# Designing a minibinder for an RNB domain-containing protein

The target is an RNB domain-containing protein from Actinomycetes, possibly a single domain of it.

Target sequence: MAIRPQQVHPVPEPLVRALEALRHELNIPDDFPPAVHDAAVAAAAAPRLPSLDRTDLELVTIDPEGSRDLDQAVLIGAADTGFTVWYAIADVAAFVHPGDPIDVEAHGRGQTLYAPHQRTPLHPPELSEDAASLLPHTVRPAVLWELGLDEQGALRSTSVRRALVRSRA

Starting binder: GKYSEIAKKAKKNLEKNPESEKSAGVAAMIALLIAVQITGASDKKKRRAKRLAKIATYKYVDGENPPSEEEFKKLKEEFLELLSQ

In silico complex, binder last:
């Protein structure tokens, strides 16, 4: 799931303090249990990597500048007739096993909550902001879509495969 | 421009996609997401398109919790509503 900081409209500092105080008063978790952090460190060292290498693709992440939980990247290229589009999503499943502490915690958190000032992540930062994050110039496992489009933008082909990618920004 | 034409066609592809061809539907959502990212849409629309495409992709490829036909139909409808302005 998704960070702070996401950069679109800065929140004034007095409002940030008020929302943080409210969050504390309501006992909303702002971190992960130690066991989940420990499991994430171990998982980061032992991912299940795909054999397909597409680190040749000059993918660019589509998250706000300064974000560290980069989970999506794109590339559009010209083809003889039309365009090829590549879309990569960070493959967190390469690190997580069903029923491990990471999976159990993620299931309990559900999808990322969107609040005006922050997001509640699904996975601990050792994965979401590091080992699984599509950080520029790092080789990462991804779910990689390849779309063939004609000159009018009609979809001519699709495929999706797990692959190694290396985003450029 | 050409990316605006890509968005229009991807929307038509998604509208015509039967639920049994979920991969083509997800691909159309991705094409629309990319068009939204590069055409100067609002940040809210960009974030929501990104979230929907991510959810659709994970549900499509995740063997533990594949989407039901109803879940896929709902995602498709939400994506089309997002981009119908």
């Amino acid at each position: 799931m998704a960070i702070r900081p996401q950069q679109v409209h800065p929140v004034p500092e007095p409002l940030v303090r008020a929302l943080e105080a409210l969050r504390h008063e309501l006992n909303i978790p702002d971190d992960f249990p130690p066991a989940v952090h420990d499991a994430a460190v171990a998982a980061a060292a032992a991912p299940r990597l795909p054999s397909l290498d597409r680190t040749d693709l000059e993918l660019v992440t589509i998250d706000p500048e300064g974000s560290r939980d980069l989970d999506q990247a794109v590339l559009i290229g010209a083809a003889d007739t039309g365009f090829t589009v590549w879309y990569a999503i960070a493959d967190v499943a390469a690190f997580v096993h069903p029923g491990d502490p990471i999976d159990v915690e993620a299931h309990g958190r559900g999808q990322t909550l969107y609040a005006p000032h922050q997001r509640t992540p699904l996975h601990p930062p050792e994965l979401s902001e590091d080992a699984a994050s599509l950080l520029p110039h790092t080789v990462r496992p991804a779910v990689l879509w390849e779309l063939g489009l004609d000159e009018q933008g009609a979809l001519r082909s699709t495929s999706v495969r797990r692959a190694l990618v290396r985003s450029r920004a | 421009g050409k990316y605006s034409e890509i968005a229009k066609k991807a929307k038509k592809n998604l509208e015509k996609n039967p639920e049994s061809e979920k991969s083509a539907g997800v691909a159309a959502m991705i094409a629309l997401l990319i068009a939204v990212q590069i055409t100067g849409a609002s940040d809210k629309k960009k974030r929501r398109a990104k979230r929907l495409a991510k959810i659709a992709t994970y549900k499509y490829v995740d063997g533990e919790n594949p989407p039901s036909e109803e879940e896929f139909k709902k995602l498709k409808e939400e994506f089309l509503e997002l981009l119908s302005q």

Every structure and every effect on binding described here is computed rather than measured.

## Helix 3 and its neighbours

Do Y3F and A53Q undermine what the starting binder does well, given that its Tyr3 rests on target Ile76 and its Ala53 grazes target Tyr87 and Ile89?

Yes, predicted binding weakens, so the starting design remains the current lead. The variant has no reliable modelled pose. Glutamine may be too large for the space around position 53, though either swap could be responsible.

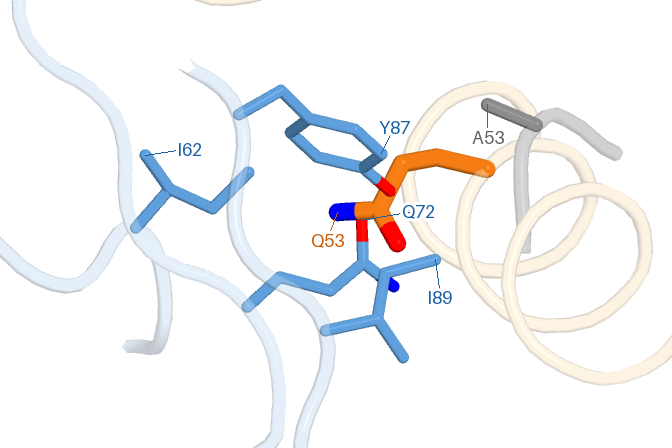
A53Q laid onto the earlier pose near target Tyr87 and Ile89, with the old side chain gray, the new one orange and target residues blue. The close-ups each come from a single predicted structure, whose polar contacts are dashed; the description keeps to bonds found in a majority of the models.

Binder Lys50 forms salt bridges with target Asp63 and Asp71, while binder Tyr58 lies on target Ile89 and hydrogen-bonds to the Ala90 backbone. Should I expect K50L with Y58V to boost binding?

No, expect a steep decline. The new contacts are uncertain, but leucine cannot pair with acidic side chains and valine lacks tyrosine's hydroxyl, so lost polar bonds are a likely cause.

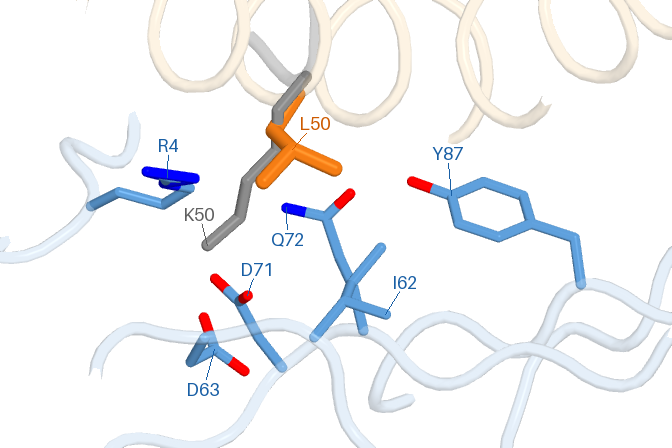
K50L beside target Asp63, Asp71 and Gln72.

Does the binder gain or lose affinity with D43N and V61A, where Asp43 makes no lasting contact and Val61 sits against target Val143 and Val160?

It loses predicted affinity and cannot be placed with confidence. Alanine may be too short to cover those hydrophobic target valines, although its effect is not separated from that of D43N.

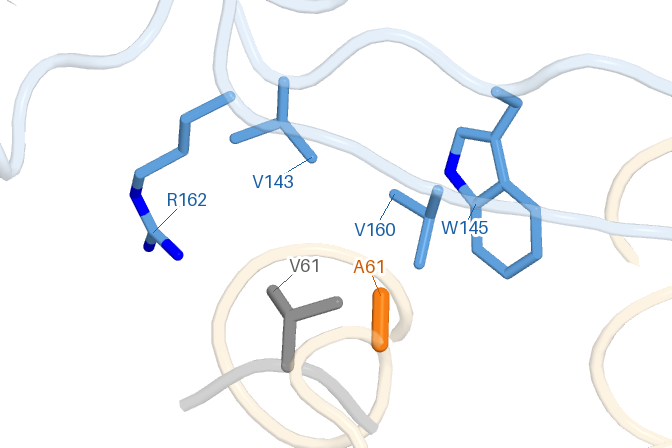
V61A near target Val143, Trp145 and Val160.

How would binding shift if the binder took on K50Y and Y58T, replacing the lysine at the target's aspartates and the tyrosine at its Ala90 backbone?

It would likely weaken a great deal. No dependable pose emerges. Both replacements can hydrogen-bond, which suggests that polarity alone cannot stand in for the charge of Lys50, the reach of Tyr58, or both.

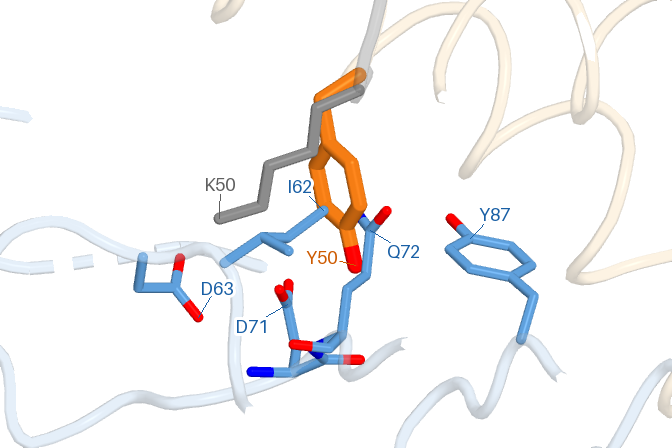
K50Y laid onto the earlier pose, near target Asp63, Asp71 and Gln72.

How would K9R and Y58K change the interaction, when binder Lys9 lies along target Gly153 and Ala154 and binder Tyr58 meets target Ile89 and Ala90?

They are predicted to weaken it, leaving the pose unresolved. Every replacement of Tyr58 has accompanied a loss, hinting that its ring and hydroxyl matter, but each has come with another swap.

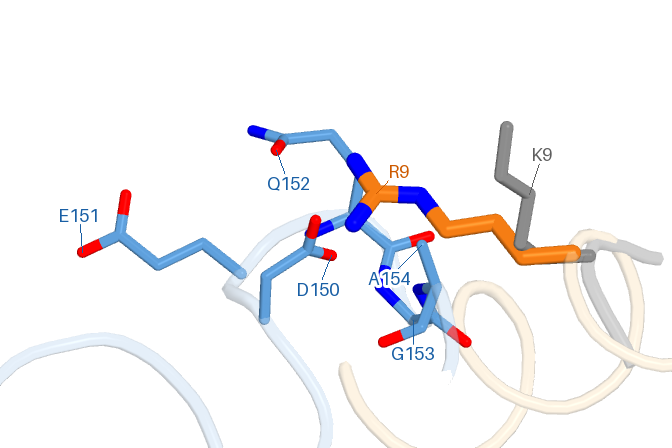
K9R laid onto the earlier pose, beside target Gln152, Gly153 and Ala154.

## The loop and helix beyond the contact face

Does N65G undermine the current lead, whose Asn65 sits in a loop with no regular target contact?

Yes, modelled binding suffers, and the variant has no trustworthy pose. Contacts do not explain this; glycine might loosen the loop that follows helix 3.

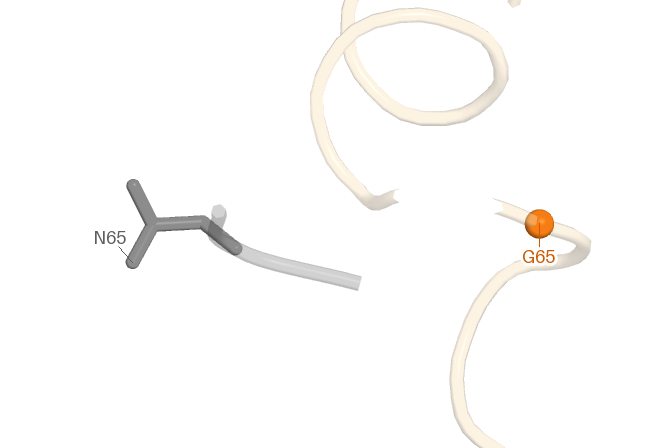
N65G laid onto the earlier pose, with no target residue close enough to draw.

Should I expect a boost from F72M, which replaces a phenylalanine in binder helix 4 that stays clear of the target?

No, expect a decline. The bound arrangement is again uncertain, and no lost contact accounts for the result. The aromatic ring may support the binder's own fold.

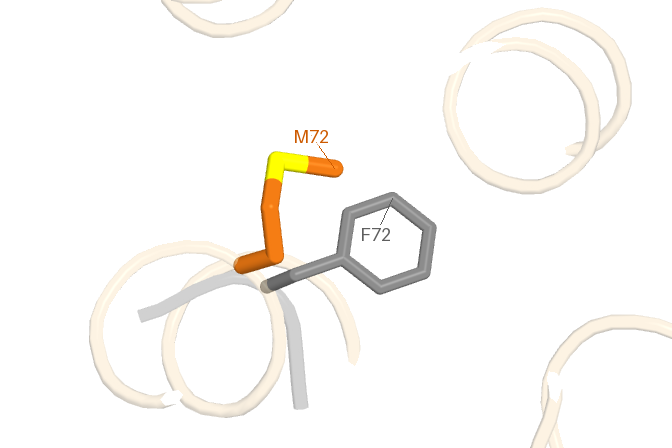
F72M, with no target residue close enough to draw.

## Helices 1 and 2 and the surrounding contacts

Binder Lys9 touches target Gly153 and Ala154, and binder Leu33 leans on target Tyr87. Does the K9V and L33N variant gain or lose affinity?

It gains predicted affinity and becomes the current lead. Val9 keeps the loop contacts, while Asn33 hydrogen-bonds to target Gln72 and Tyr87. The pose shifts, bringing binder Ile34, Gln37 and Lys50 against target Tyr87, Gln72 and Asp71, respectively. An amide plausibly suits this partly polar spot better than leucine, though neither swap is tested alone.

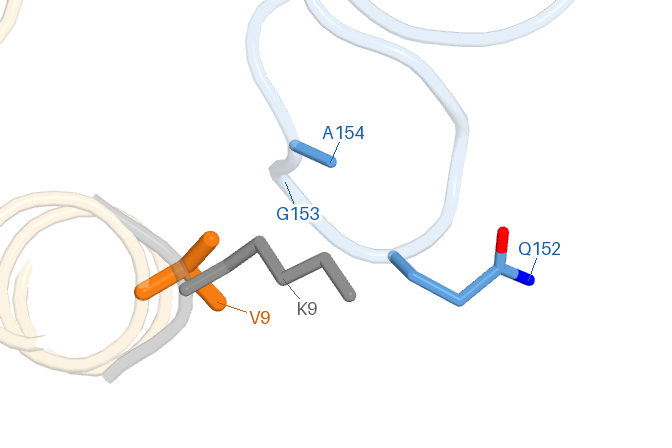
K9V beside target Gln152, Gly153 and Ala154.

How would binding shift with I6S and R47Q, given that binder Ile6 contacts target Leu149 and binder Arg47 presses against the similarly charged target Arg119?

It would probably not shift, and the swaps are not kept. Ser6 only skims target Phe83, Leu149 and Gly153, and Gln47 brushes target Pro64. Relief from charge repulsion may offset the lost packing, or both effects may be small.

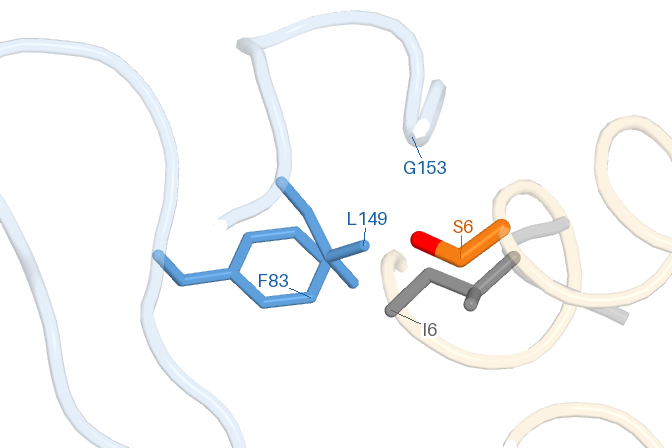
I6S near target Phe83, Leu149 and Gly153.

How would Y3I, which removes the binder ring resting on target Ile76, change the interaction?

It likely wouldn't change it in the model, so Tyr3 stays. Ile3 makes only glancing contact with target Ile76, suggesting that the ring's packing at this end of helix 1 contributes little.

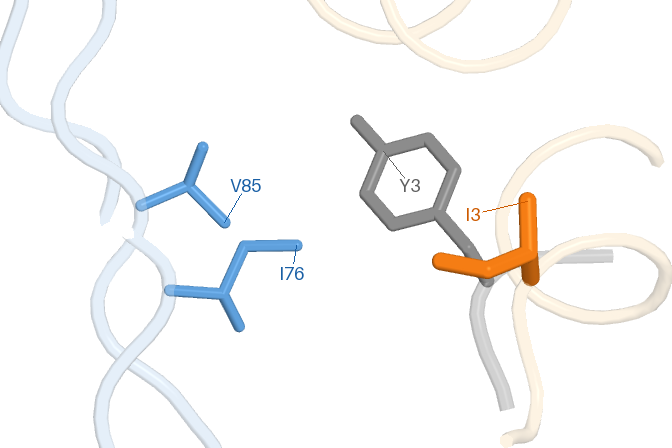
Y3I near target Ile76 and Val85.

Binder Ile30 nestles among target Tyr87, Trp145 and Leu147, while binder Lys54 pairs with target Asp71 and touches Ile89. Do I30W and K54R undermine the current lead?

Yes, predicted binding falls sharply, and no convincing pose remains. Since arginine preserves the charge, the likelier cause is tryptophan crowding a site that fits isoleucine, although K54R may contribute.

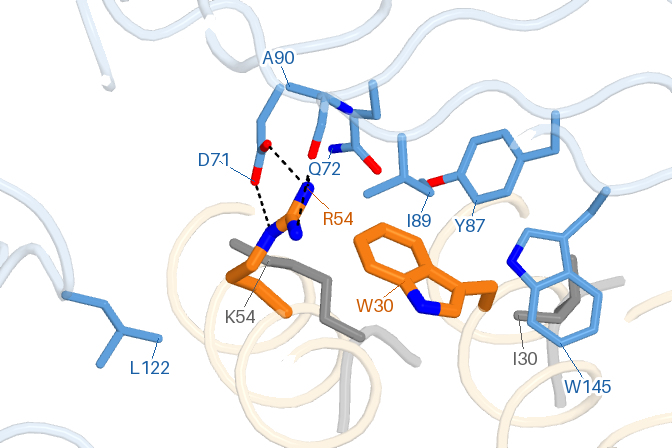
I30W and K54R with target Asp71, Tyr87, Ile89 and Trp145.

## Helices 2 and 3 across the target's strands

Should I expect A28Y to boost binding, when Ala28 in binder helix 2 has no consistent contact with the target?

Yes, a boost is predicted, and Tyr28 joins the current lead. It lies against target Leu155 and hydrogen-bonds to that residue's backbone, while binder Ile6 picks up target Gly153. The longer side chain apparently extends the interface to a loop that alanine cannot reach.

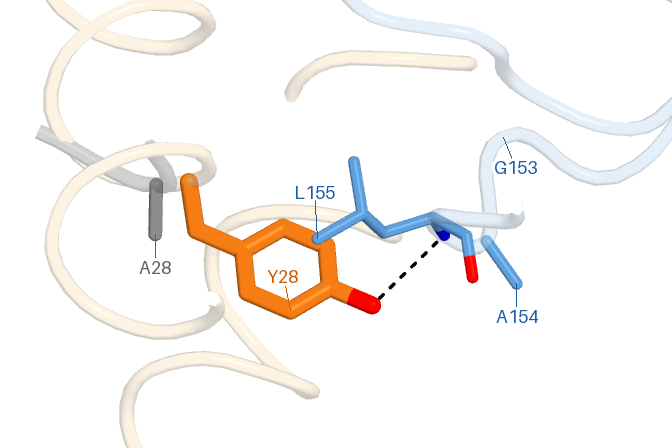
A28Y beside target Gly153, Ala154 and Leu155.

Does the binder gain or lose affinity with Q37L and A56L, where Gln37 rests on target Ile62 and Gln72 and Ala56 has no regular target partner?

It loses a great deal of predicted affinity. Leu37 touches target Ile62 and Tyr87 but leaves Gln72, and Leu56 finds no partner. Binder Asn33 also loses its hydrogen bond to target Gln72, and binder Lys50 its packing on target Asp71. Leu37 may disturb this polar network, though Leu56 could share the blame.

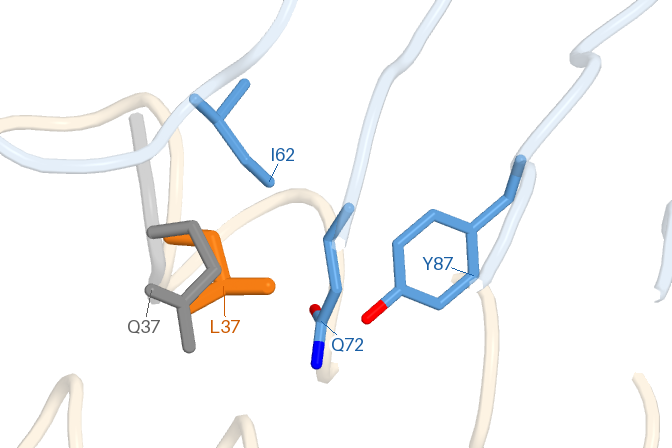
Q37L among target Ile62, Gln72 and Tyr87.

How would binding shift if the binder took on N13R and S23L, whose old side chains just brush target Ala154 and Thr158, respectively?

It is predicted to strengthen, and both swaps are carried forward. Arg13 still only grazes target Ala154, whereas Leu23 settles against target Trp145 and Thr158. Added hydrophobic cover of the tryptophan is a plausible reason, but the paired swaps leave the credit unassigned.

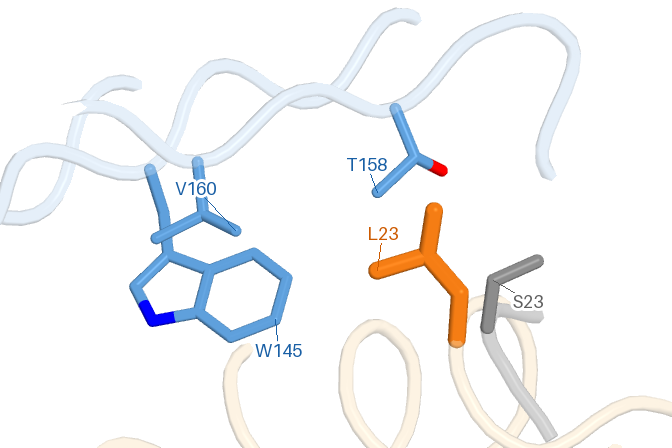
S23L near target Trp145, Thr158 and Val160.

Binder Ile30 contacts target Tyr87, Trp145 and Leu147, and binder Gln37 contacts target Ile62 and Gln72. How would I30L and Q37S change the interaction?

They would greatly weaken it, by the computed estimate. Leu30 retains target Tyr87 and Trp145 but misses Leu147. Ser37 still touches target Ile62, now joined by binder Ile38, and hydrogen-bonds to target Gln72. Those additions apparently cannot make up for the loss of isoleucine's shape, glutamine's length, or both.

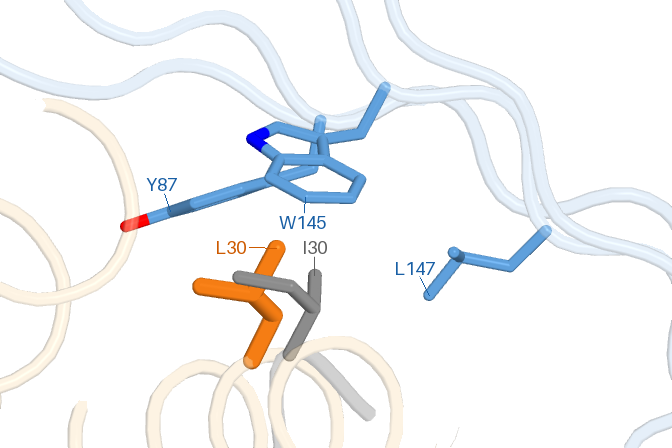
I30L among target Tyr87, Trp145 and Leu147.

Does Y28E undermine what the current lead does at target Leu155, where its Tyr28 supplies packing and a backbone hydrogen bond?

Yes, expected binding drops. Glu28 still touches target Leu155, but the hydrogen bond disappears and binder helix 1 rearranges its contacts. As this swap comes alone, it supports the idea that tyrosine's ring and donor hydroxyl suit this loop better than a carboxylate.

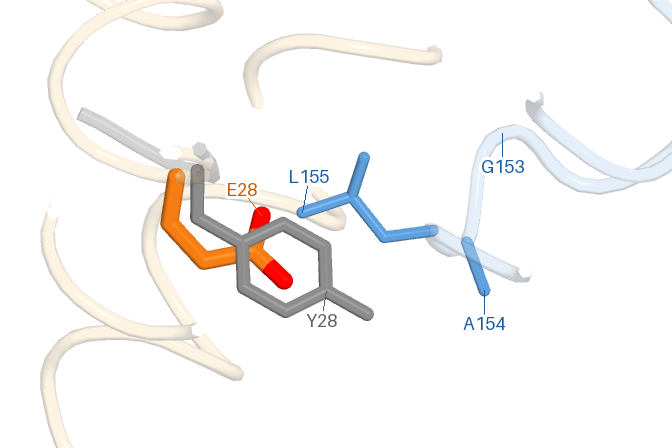
Y28E beside target Gly153, Ala154 and Leu155.

Binder Gln37 lies on target Ile62 and Gln72, while binder Thr57 fits against target Ile89, Val143 and Trp145, hydrogen-bonding to the last. Should I expect Q37I with T57F to boost binding?

No, expect a large decline, with no reliable pose to inspect. Phenylalanine cannot make threonine's hydrogen bond and may overfill its site. Yet every pair that replaces Gln37 fares far worse, so either swap could explain it.

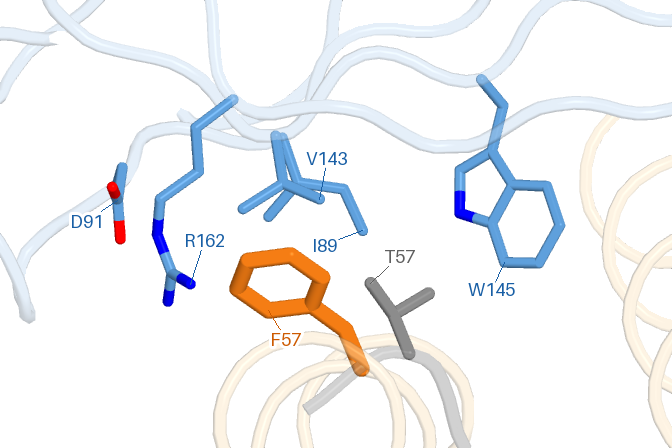
T57F laid onto the earlier pose, near target Ile89, Val143 and Trp145.

Do R13V and K54E gain or lose affinity for the binder, whose Arg13 skims target Ala154 and whose Lys54 forms a salt bridge with target Asp71?

They lose much of the predicted affinity. Val13 makes no lasting contact, and Glu54, though still on target Ile89, puts a negative charge beside target Asp71. Binder Lys50 loses its bridge to target Asp63, and binder Tyr58 its bond to target Ala90. Charge repulsion is the likeliest explanation, although K54E is not isolated.

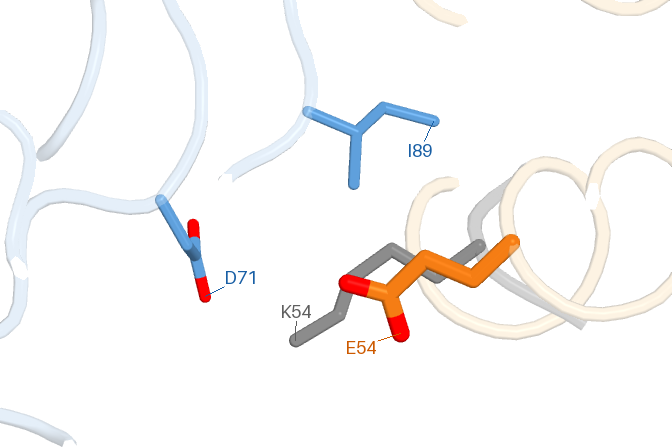
K54E beside target Asp71 and Ile89.

## The whole interface

The best design carries K9V, N13R, S23L, A28Y and L33N. It is predicted to bind far better than the starting binder, with a confidently modelled interface.

Final binder: GKYSEIAKVAKKRLEKNPESEKLAGVAYMIALNIAVQITGASDKKKRRAKRLAKIATYKYVDGENPPSEEEFKKLKEEFLELLSQ

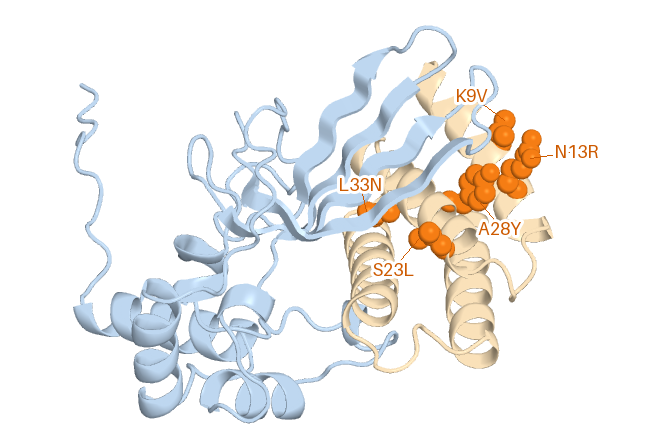
The final complex, with the target pale blue, the binder pale orange and side chains that differ from the start as orange spheres.

What does this target want from a binder?

The predictions favor closely fitted hydrophobic side chains over the target's strands: binder Ile30 among target Tyr87, Trp145 and Leu147, binder Leu23 on target Trp145, and binder Val61 on target Val143 and Val160. They also favor positive charge at binder positions 50 and 54, facing the acidic patch of target Asp63 and Asp71.

Polar side chains are favored where they find partners. These are binder Asn33 and Gln37 around target Gln72, a compact Thr57 at target Trp145, and binder tyrosines 28 and 58 reaching the target backbone at Leu155 and Ala90. Of these, only Tyr28 is supported by single swaps. Binder positions 3, 6 and 47 appear more tolerant.

The predictions argue against acidic residues at binder positions 28 and 54, bulky rings at 30 and 57, and replacing Gln37, though most of that evidence comes from paired swaps. They also favor keeping binder Asn65 and Phe72, which seem to matter despite making no regular contact with the target.